The target was acetolactate synthase small subunit.

Target sequence: MRHIISLLLENQPGALSRVVGLFSQRGYNIESLTVSPTDDETLSRMNITTTSDEMQLEQIQKQLHKLIDVLKVQEVTEYEHIERELMMVKVKASGFARAEVKRTADIFRGQIVDVTASQYTVQLAGTSEKLDAFIQAISEVTEVVEVARSGVVGIARGERALKP

Starting minibinder sequence: SRKRRRFFEIIEEAIDLYERFQREAAAKDGQTLSLSVRNDGDYAVTRITYPDGDVVFRITFRLS

Folding the sequences together gives this model.
């Protein structure tokens, strides 16, 4: 089952590698990894998407808490949460395809963020399933030139927060 | 497996690059960068971006 684990880390040399090393050494899966700043310049938020069973997940969380750089660990998928992934898709958009690309982007509530004579770039944010569905839909209309995806970021709903 | 080890090697290289670009961005104008690494089954996609989404670095490696 897919899990999203969010970490709050100190910005120390080697901190990210120690987290990743834990996964590597123990044979745990990483499907995606994101790192982004927090409002505290000394702290970073890391999101790891992994496929694991409940026993592996419990062990992952316990091991992460033991790392000197890790302040907090939250298995986000345990809670009601929001997850999003950003995608930018460059597609051919000339002739008849130009209108169809716009229509498809509008249906998925995506935004055209770049326009040339022959190509559109569509920005879309959503669940991984929504992004996959967009790629499938747009591929039936025109040629996909380039896809860039960020990986998943997750956050718990409500008052629960990943804070020091 | 070979694909798993290759993906972890790519993550480690991405982290090294991220830390270097992050030091440069912090020194230049105090900006904090974001990193993403994604396993797409056949490919590993790494991105390092500014807060406004501008790409500092992007690379795609084949895993198989």
């Amino acid at each position: 089952m897919r899990h999203i684990i969010s970490l709050l880390l100190e910005n120390q040399p080697g901190a990210l590698s120690r987290v990743v090393g834990l996964f590597s050494q123990r044979g745990y899966n990483i499907e995606s990894l994101t790192v982004s700043p927090t409002d505290d310049e000394t702290l970073s938020r890391m999101n790891i998407t992994t496929t694991s069973d409940e026993m592996q997940l419990e062990q992952i969380q316990k091991q992460l808490h033991k790392l000197i750089d890790v302040l907090k660990v939250q298995e986000v998928t345990e809670y009601e949460h929001i997850e999003r992934e950003l995608m930018m898709v460059k597609v051919k958009a000339s002739g008849f395809a130009r209108a169809e690309v716009k229509r498809t982007a509008d249906i998925f509530r995506g935004q055209i963020v770049d326009v040339t004579a022959s190509q559109y770039t569509v920005q879309l944010a959503g669940t991984s399933e929504k992004l996959d569905a967009f790629i499938q839909a747009i591929s039936e209309v025109t040629e996909v030139v380039e896809v860039a995806r960020s990986g998943v970021v997750g956050i718990a709903r409500g008052e629960r927060a990943l804070k020091p | 497996s070979r694909k798993r080890r290759r993906f972890f090697e790519i993550i480690e290289e991405a982290i090294d690059l991220y830390e270097r670009f992050q030091r440069e961005a912090a020194a230049k104008d105090g900006q904090t960068l974001s990193l993403s690494v994604r396993n797409d089954g056949d490919y590993a996609v790494t991105r390092i971006t500014y807060p406004d989404g501008d790409v500092v670095f992007r690379i795609t490696f084949r895993l198989s």

Every structure and effect described here was predicted by computation, and none rests on a binding measurement.

The first design, Leu35Phe in the binder's first strand, was predicted to destabilize the complex. Leu35 had rested against target Val35 and shared a backbone hydrogen bond with it. Phenylalanine kept both interactions and also reached target Leu33, but in the binder's helix, Ile15 lost touch with target Val20 and Tyr18 with target Val35. The bulkier ring may have disturbed the way the neighbouring helix sat. The starting sequence remained the working design.

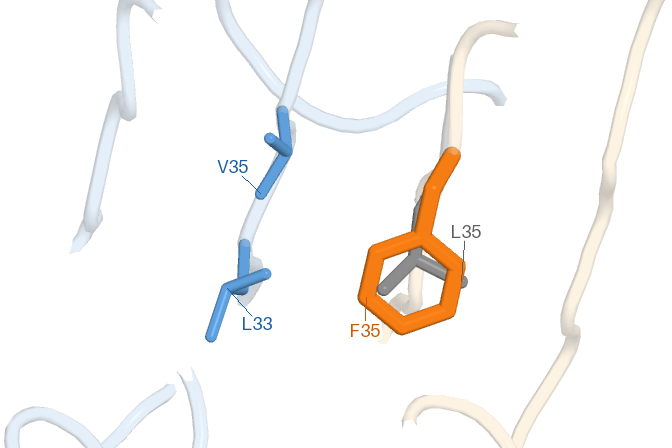
Leu35Phe beside target Leu33 and Val35, with the old side chain in gray, the new one in orange and target residues in blue. These views use one predicted model apiece and draw its polar contacts as dashes; the text follows the consensus of the predictions, so the two can differ.

Phe8Ile, in the binder's helix, was predicted to destabilize the complex severely. The phenylalanine ring had spanned target Val20, Phe23, Ser24 and Ile30, whereas isoleucine reached only Ile30. The hydrogen bond from binder Glu12 to target Ser17 also disappeared. A smaller side chain apparently could not cover this broad, mostly nonpolar patch, so Phe8 stayed.

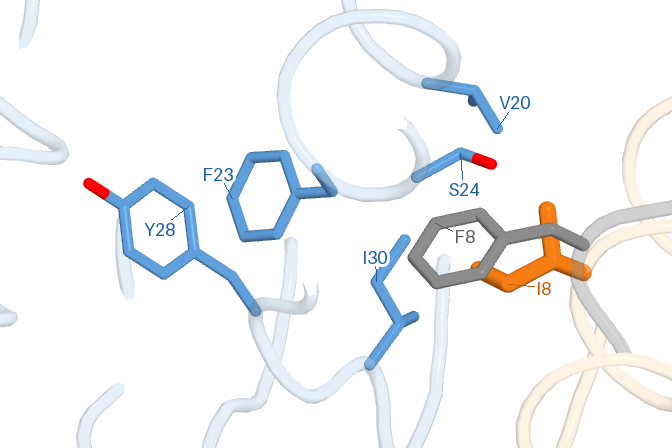
Phe8Ile with target Val20, Phe23, Ser24, Tyr28 and Ile30.

Next door, Phe7Tyr left the predicted stability about the same. Tyrosine preserved the ring's contact with target Ile30 and added a hydrogen bond to that residue's backbone. Such a bond may gain little when both partners must give up water to form it. The replacement was not kept.

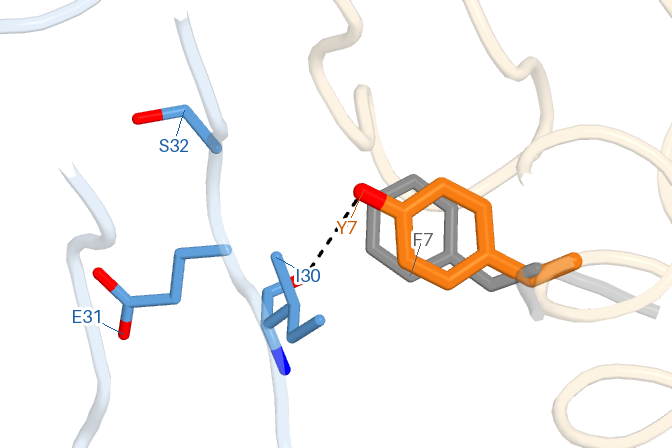
Phe7Tyr with target Ile30, Glu31 and Ser32.

The helix replacement Glu12Phe was predicted to stabilize the complex. Glutamate had offered a hydrogen bond to target Ser17, while phenylalanine lay along the target helix over Ser17, Val20, Gly21 and Ser24. Glycine and serine leave a shallow surface that a flat ring can approach closely, and covering it was probably worth more than the lost bond. This became the working design.

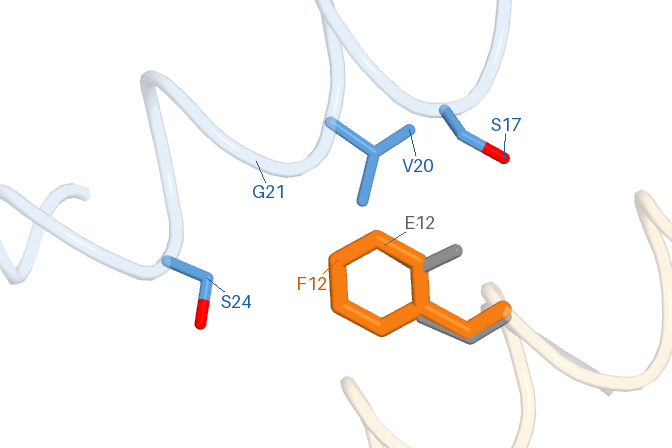
Glu12Phe with target Ser17, Val20, Gly21 and Ser24.

With Pro51Glu, in a binder loop, the complex was predicted to be about as stable as before. Proline had made no consistent contact with the target, and glutamate leaned against target Pro37. That side chain offers no charged partner to a carboxylate, which may be why the contact added nothing evident. Pro51 was retained.

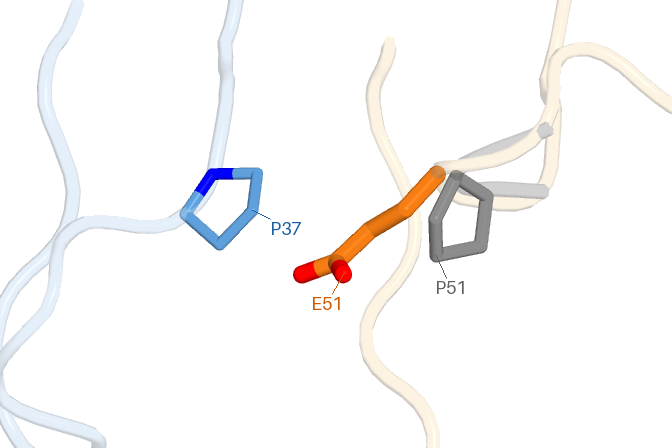
Pro51Glu near target Pro37.

Arg58Trp, in the binder's third strand, was predicted to be neutral. It exchanged a salt bridge with target Glu146 for nonpolar contact with target Ala148. Either the two interactions were of similar value or neither contributed much, and the working design kept its arginine.

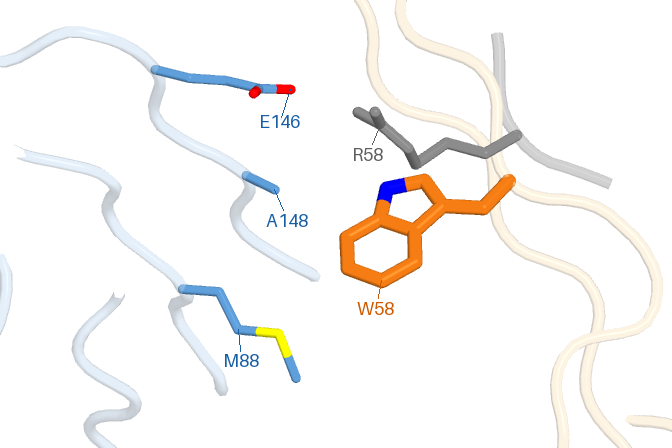
Arg58Trp with target Met88, Glu146 and Ala148.

Reversing a charge near the start of the binder's helix, Arg4Glu had no clear effect on predicted stability. Arginine had donated a hydrogen bond to the backbone of target Gly27, and glutamate made no lasting contact. The bond therefore seemed dispensable, as polar contacts at the wet edge of an interface often are. The replacement was set aside.

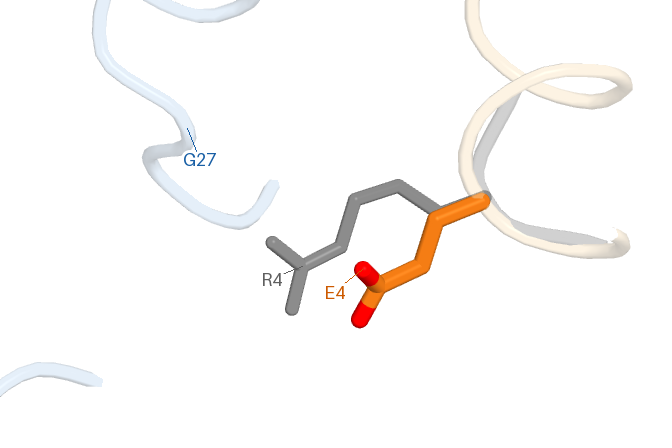
Arg4Glu near target Gly27.

Asp40Met, in the loop after the binder's first strand, was predicted to stabilize the complex. Aspartate had not engaged the target consistently, but methionine settled against target Val147 and Arg149. Nearby, binder Arg38 exchanged contact with target Ser32 for closer contact with target Glu85, and binder Ser36 lost its hydrogen bond to the backbone of target Ser150. The gain plausibly came from a long, flexible, nonpolar side chain reaching previously unused surface. Met40 joined Phe12 in the working design.

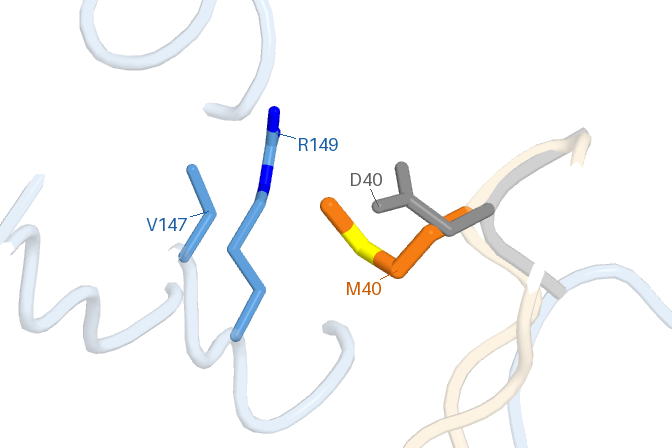
Asp40Met with target Val147 and Arg149.

Arg4Met neither stabilized nor destabilized the predicted complex appreciably. Methionine gave up the hydrogen bond to target Gly27 and touched target Asn29 instead. Positive, negative and nonpolar residues had now fared alike at binder position 4, suggesting that little depended on it. Arg4 stayed.

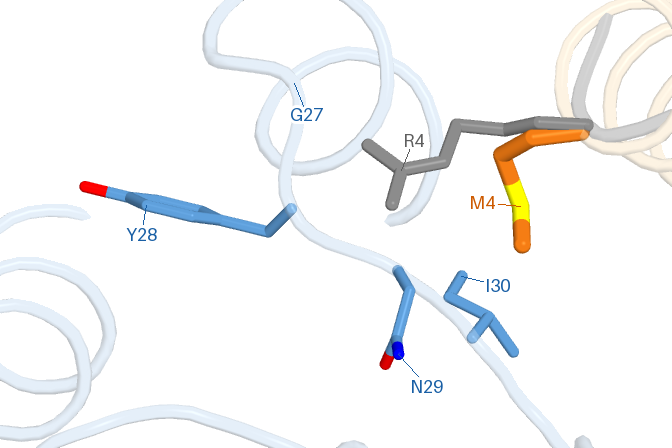
Arg4Met with target Gly27, Tyr28, Asn29 and Ile30.

In the binder's first strand, Arg38Lys made little difference to predicted stability. Like arginine, lysine formed a salt bridge with target Glu85, lay along target Arg149, Ser150 and Gly151, and sat close to the like charge of Arg149. It also touched target Ser32. Either long, positive side chain seemed able to fill this role, and the working design was unchanged.

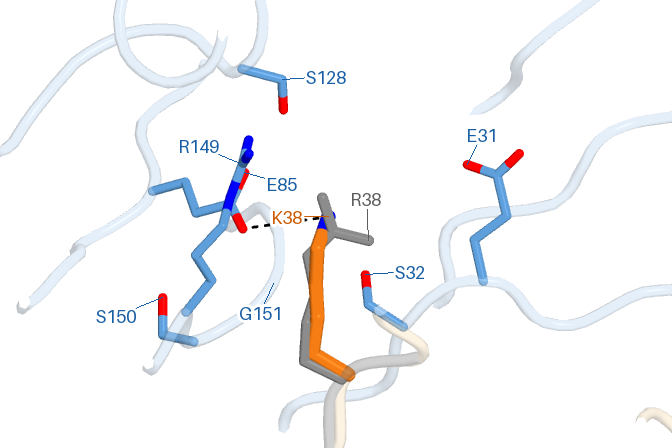
Arg38Lys with target Ser32, Glu85, Arg149, Ser150 and Gly151 among the surrounding residues.

Predicted stability also held level with Gln22Tyr, farther along the binder's helix. Glutamine had made no regular contact, and tyrosine only grazed target Pro37. Binder Ser34 gained a hydrogen bond to target Ser36, without evident benefit. The ring was probably too far from the target to bury much surface, and it was not adopted.

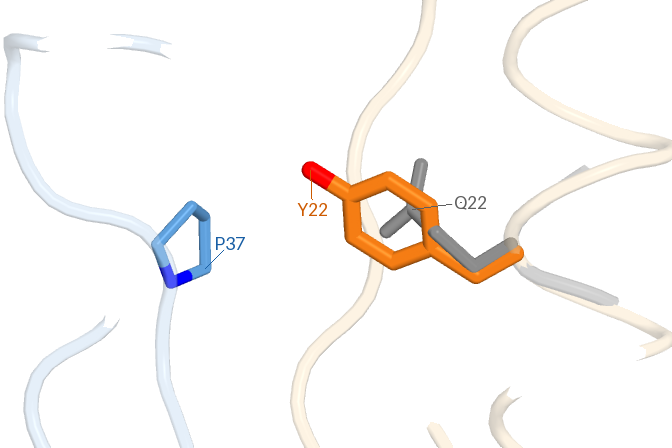
Gln22Tyr near target Pro37.

Met40Ile was predicted to destabilize the complex strongly. Isoleucine lost the methionine's contacts with target Val147 and Arg149. Binder Phe7 and Asn39 also slipped away from target Glu31, and binder Arg38 lay less closely against target Glu85. Being nonpolar was evidently not enough: isoleucine is shorter and branches next to the backbone, which may have limited its reach and strained the loop. Met40 was retained.

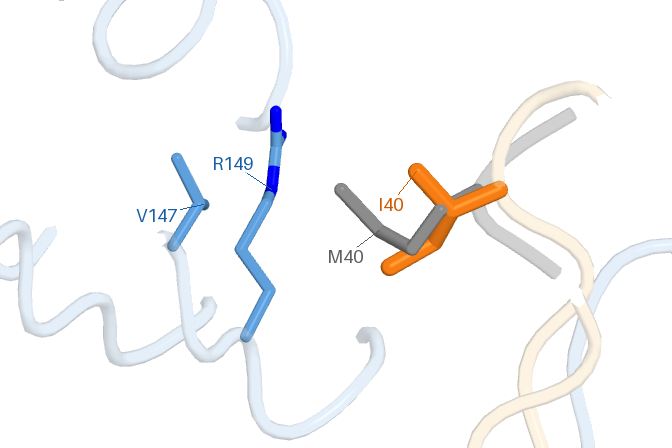
Met40Ile with target Val147 and Arg149.

Ser34Thr, in the binder's first strand, was essentially neutral in the prediction. Serine had only brushed target Val35, Ser36 and Pro37, while threonine made firmer contact with Ser36. An extra methyl group presumably buried too little to matter, so the design was not carried forward.

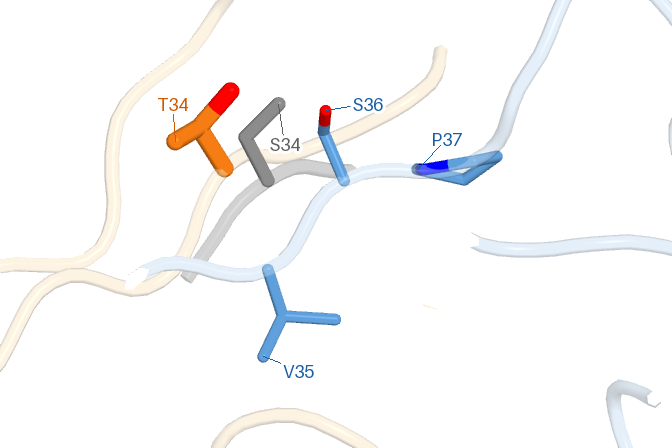
Ser34Thr with target Val35, Ser36 and Pro37.

Together, Val55Pro in a binder loop and Arg58Ala in the third strand were predicted to stabilize the complex. Neither valine nor proline made a regular target contact at position 55. Arg58 by now only skimmed target Ala148, and alanine lost even that. The contacts did not explain the gain. Proline might have stiffened the loop, but the two effects could not be separated. Both replacements entered the working design.

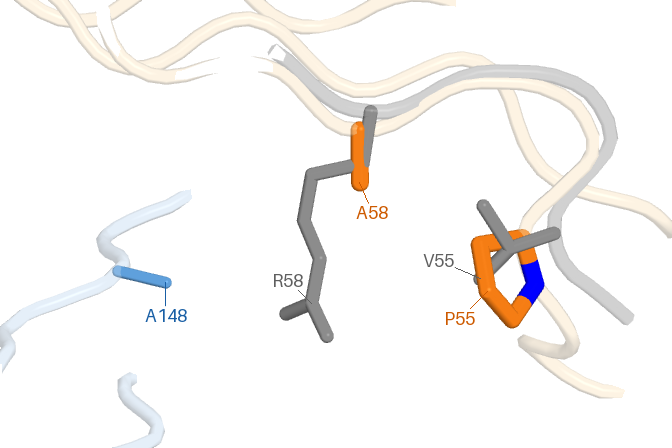
Arg58Ala and Val55Pro, with target Ala148.

The pair Phe12Gln and Tyr43Leu was predicted to destabilize the complex. Glutamine restored a hydrogen bond to target Ser17 but gave up the ring's coverage of target Val20, Gly21 and Ser24. In the binder's second strand, leucine lost the tyrosine's faint contact with target Val147. Losing the Phe12 ring was a plausible cause, given the earlier comparison with glutamate, though Tyr43Leu may have contributed. Neither was kept.

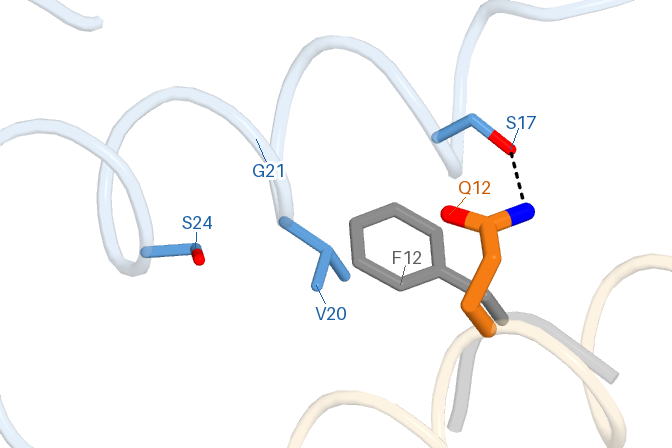
Phe12Gln with target Ser17, Val20, Gly21 and Ser24.

Combining Phe7Ala with Glu19Met, both in the binder's helix, gave a predicted destabilization. Alanine no longer reached target Ile30. Glu19 had lightly touched the target loop of Gln12, Pro13 and Gly14, and methionine made only a glancing contact with target Leu16. Binder Arg38 gained a hydrogen bond to target Ser128. Uncovering Ile30 could account for the loss, but so could the change at position 19. The working design stood.

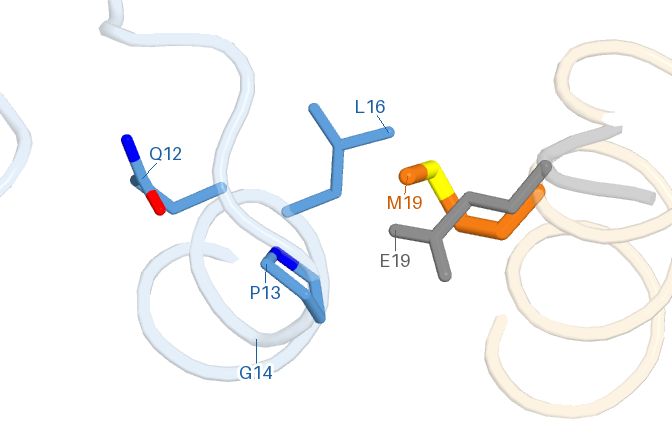
Glu19Met with target Gln12, Pro13, Gly14 and Leu16.

Val45Thr in the binder's second strand, with Asp54Asn in a loop, was predicted to stabilize the complex. Threonine, similar in shape to valine, kept the contact with target Ala148 and added a hydrogen bond to the backbone of target Arg149. Position 54 made no consistent contact as either residue, while binder Arg38 gained contact with target Gly151. The new bond was an attractive explanation, although removing the charge at position 54 could also have mattered. Both were carried into the working design.

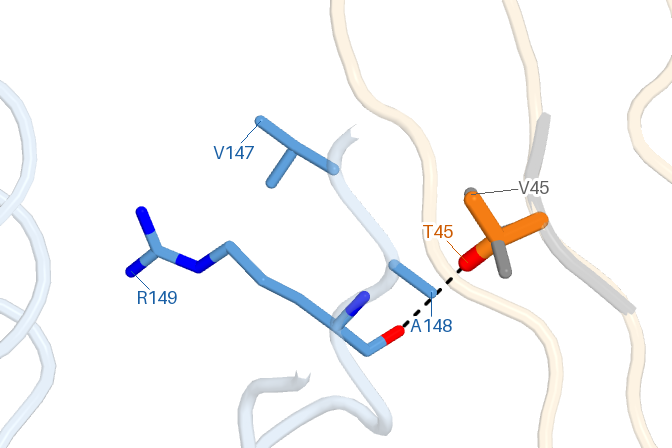
Val45Thr with target Val147, Ala148 and Arg149.

Phe8Leu and Glu19Leu, made together in the binder's helix, were predicted to destabilize the complex. Leu8 touched only target Ser24, leaving Val20, Phe23 and Ile30, and binder Phe12 lost its own contact with Ser24. Leu19 gave up the hydrogen bond that glutamate was making to the backbone of target Gly14 and merely grazed target Pro13. The result fitted the earlier sign that position 8 needed its ring, but the lost bond may have shared the cost. Neither replacement was kept.

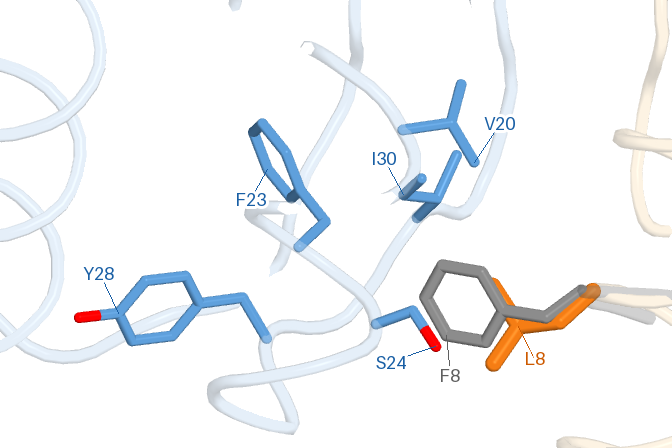
Phe8Leu with target Val20, Phe23, Ser24, Tyr28 and Ile30.

The best design overall carried Glu12Phe, Asp40Met, Val45Thr, Asp54Asn, Val55Pro and Arg58Ala. Its interface was modelled with confidence, and its complex was predicted to be much more stable than the starting one.

Final sequence: SRKRRRFFEIIFEAIDLYERFQREAAAKDGQTLSLSVRNMGDYATTRITYPDGNPVFAITFRLS

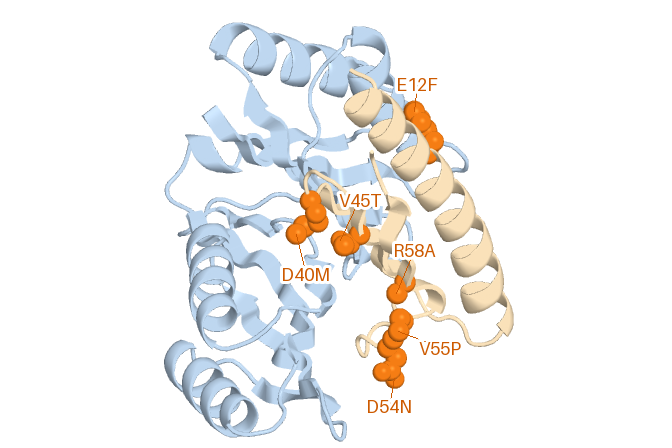
The whole final complex, with the target in pale blue, the binder in pale orange and the side chains that differ from the start as orange spheres.

Against this target, the predictions favored a binder helix with a broad nonpolar face. Binder Phe8 covered target Val20, Phe23, Ser24 and Ile30, and Phe12 covered the shallow surface around target Gly21. Binder Ile11, Ile15 and Tyr18, which were never varied, extended that face toward target Leu16 and Val35. At binder position 7, phenylalanine and tyrosine served equally.

Alongside the helix, binder Leu35, Val37 and Asn39 paired through their backbones with target Val35, Leu33 and Glu31. Here the predictions favored leucine over phenylalanine at binder position 35 and accepted either arginine or lysine at 38, facing target Glu85. They preferred a long, flexible methionine at 40, against target Arg149. Threonine at 45 bonded to the backbone of that same arginine, but its benefit, like that of Asn54, Pro55 and Ala58, was seen only in a paired replacement.

The predictions argued against smaller aliphatic residues at binder position 8, a polar residue in place of the ring at 12, extra bulk at 35, and isoleucine at 40. Both designs that made Glu19 nonpolar also fared worse, though each carried another change. The single replacements at binder positions 4, 22, 34, 51 and 58 brought no predicted gain, so an added contact alone was a poor guide to a better design.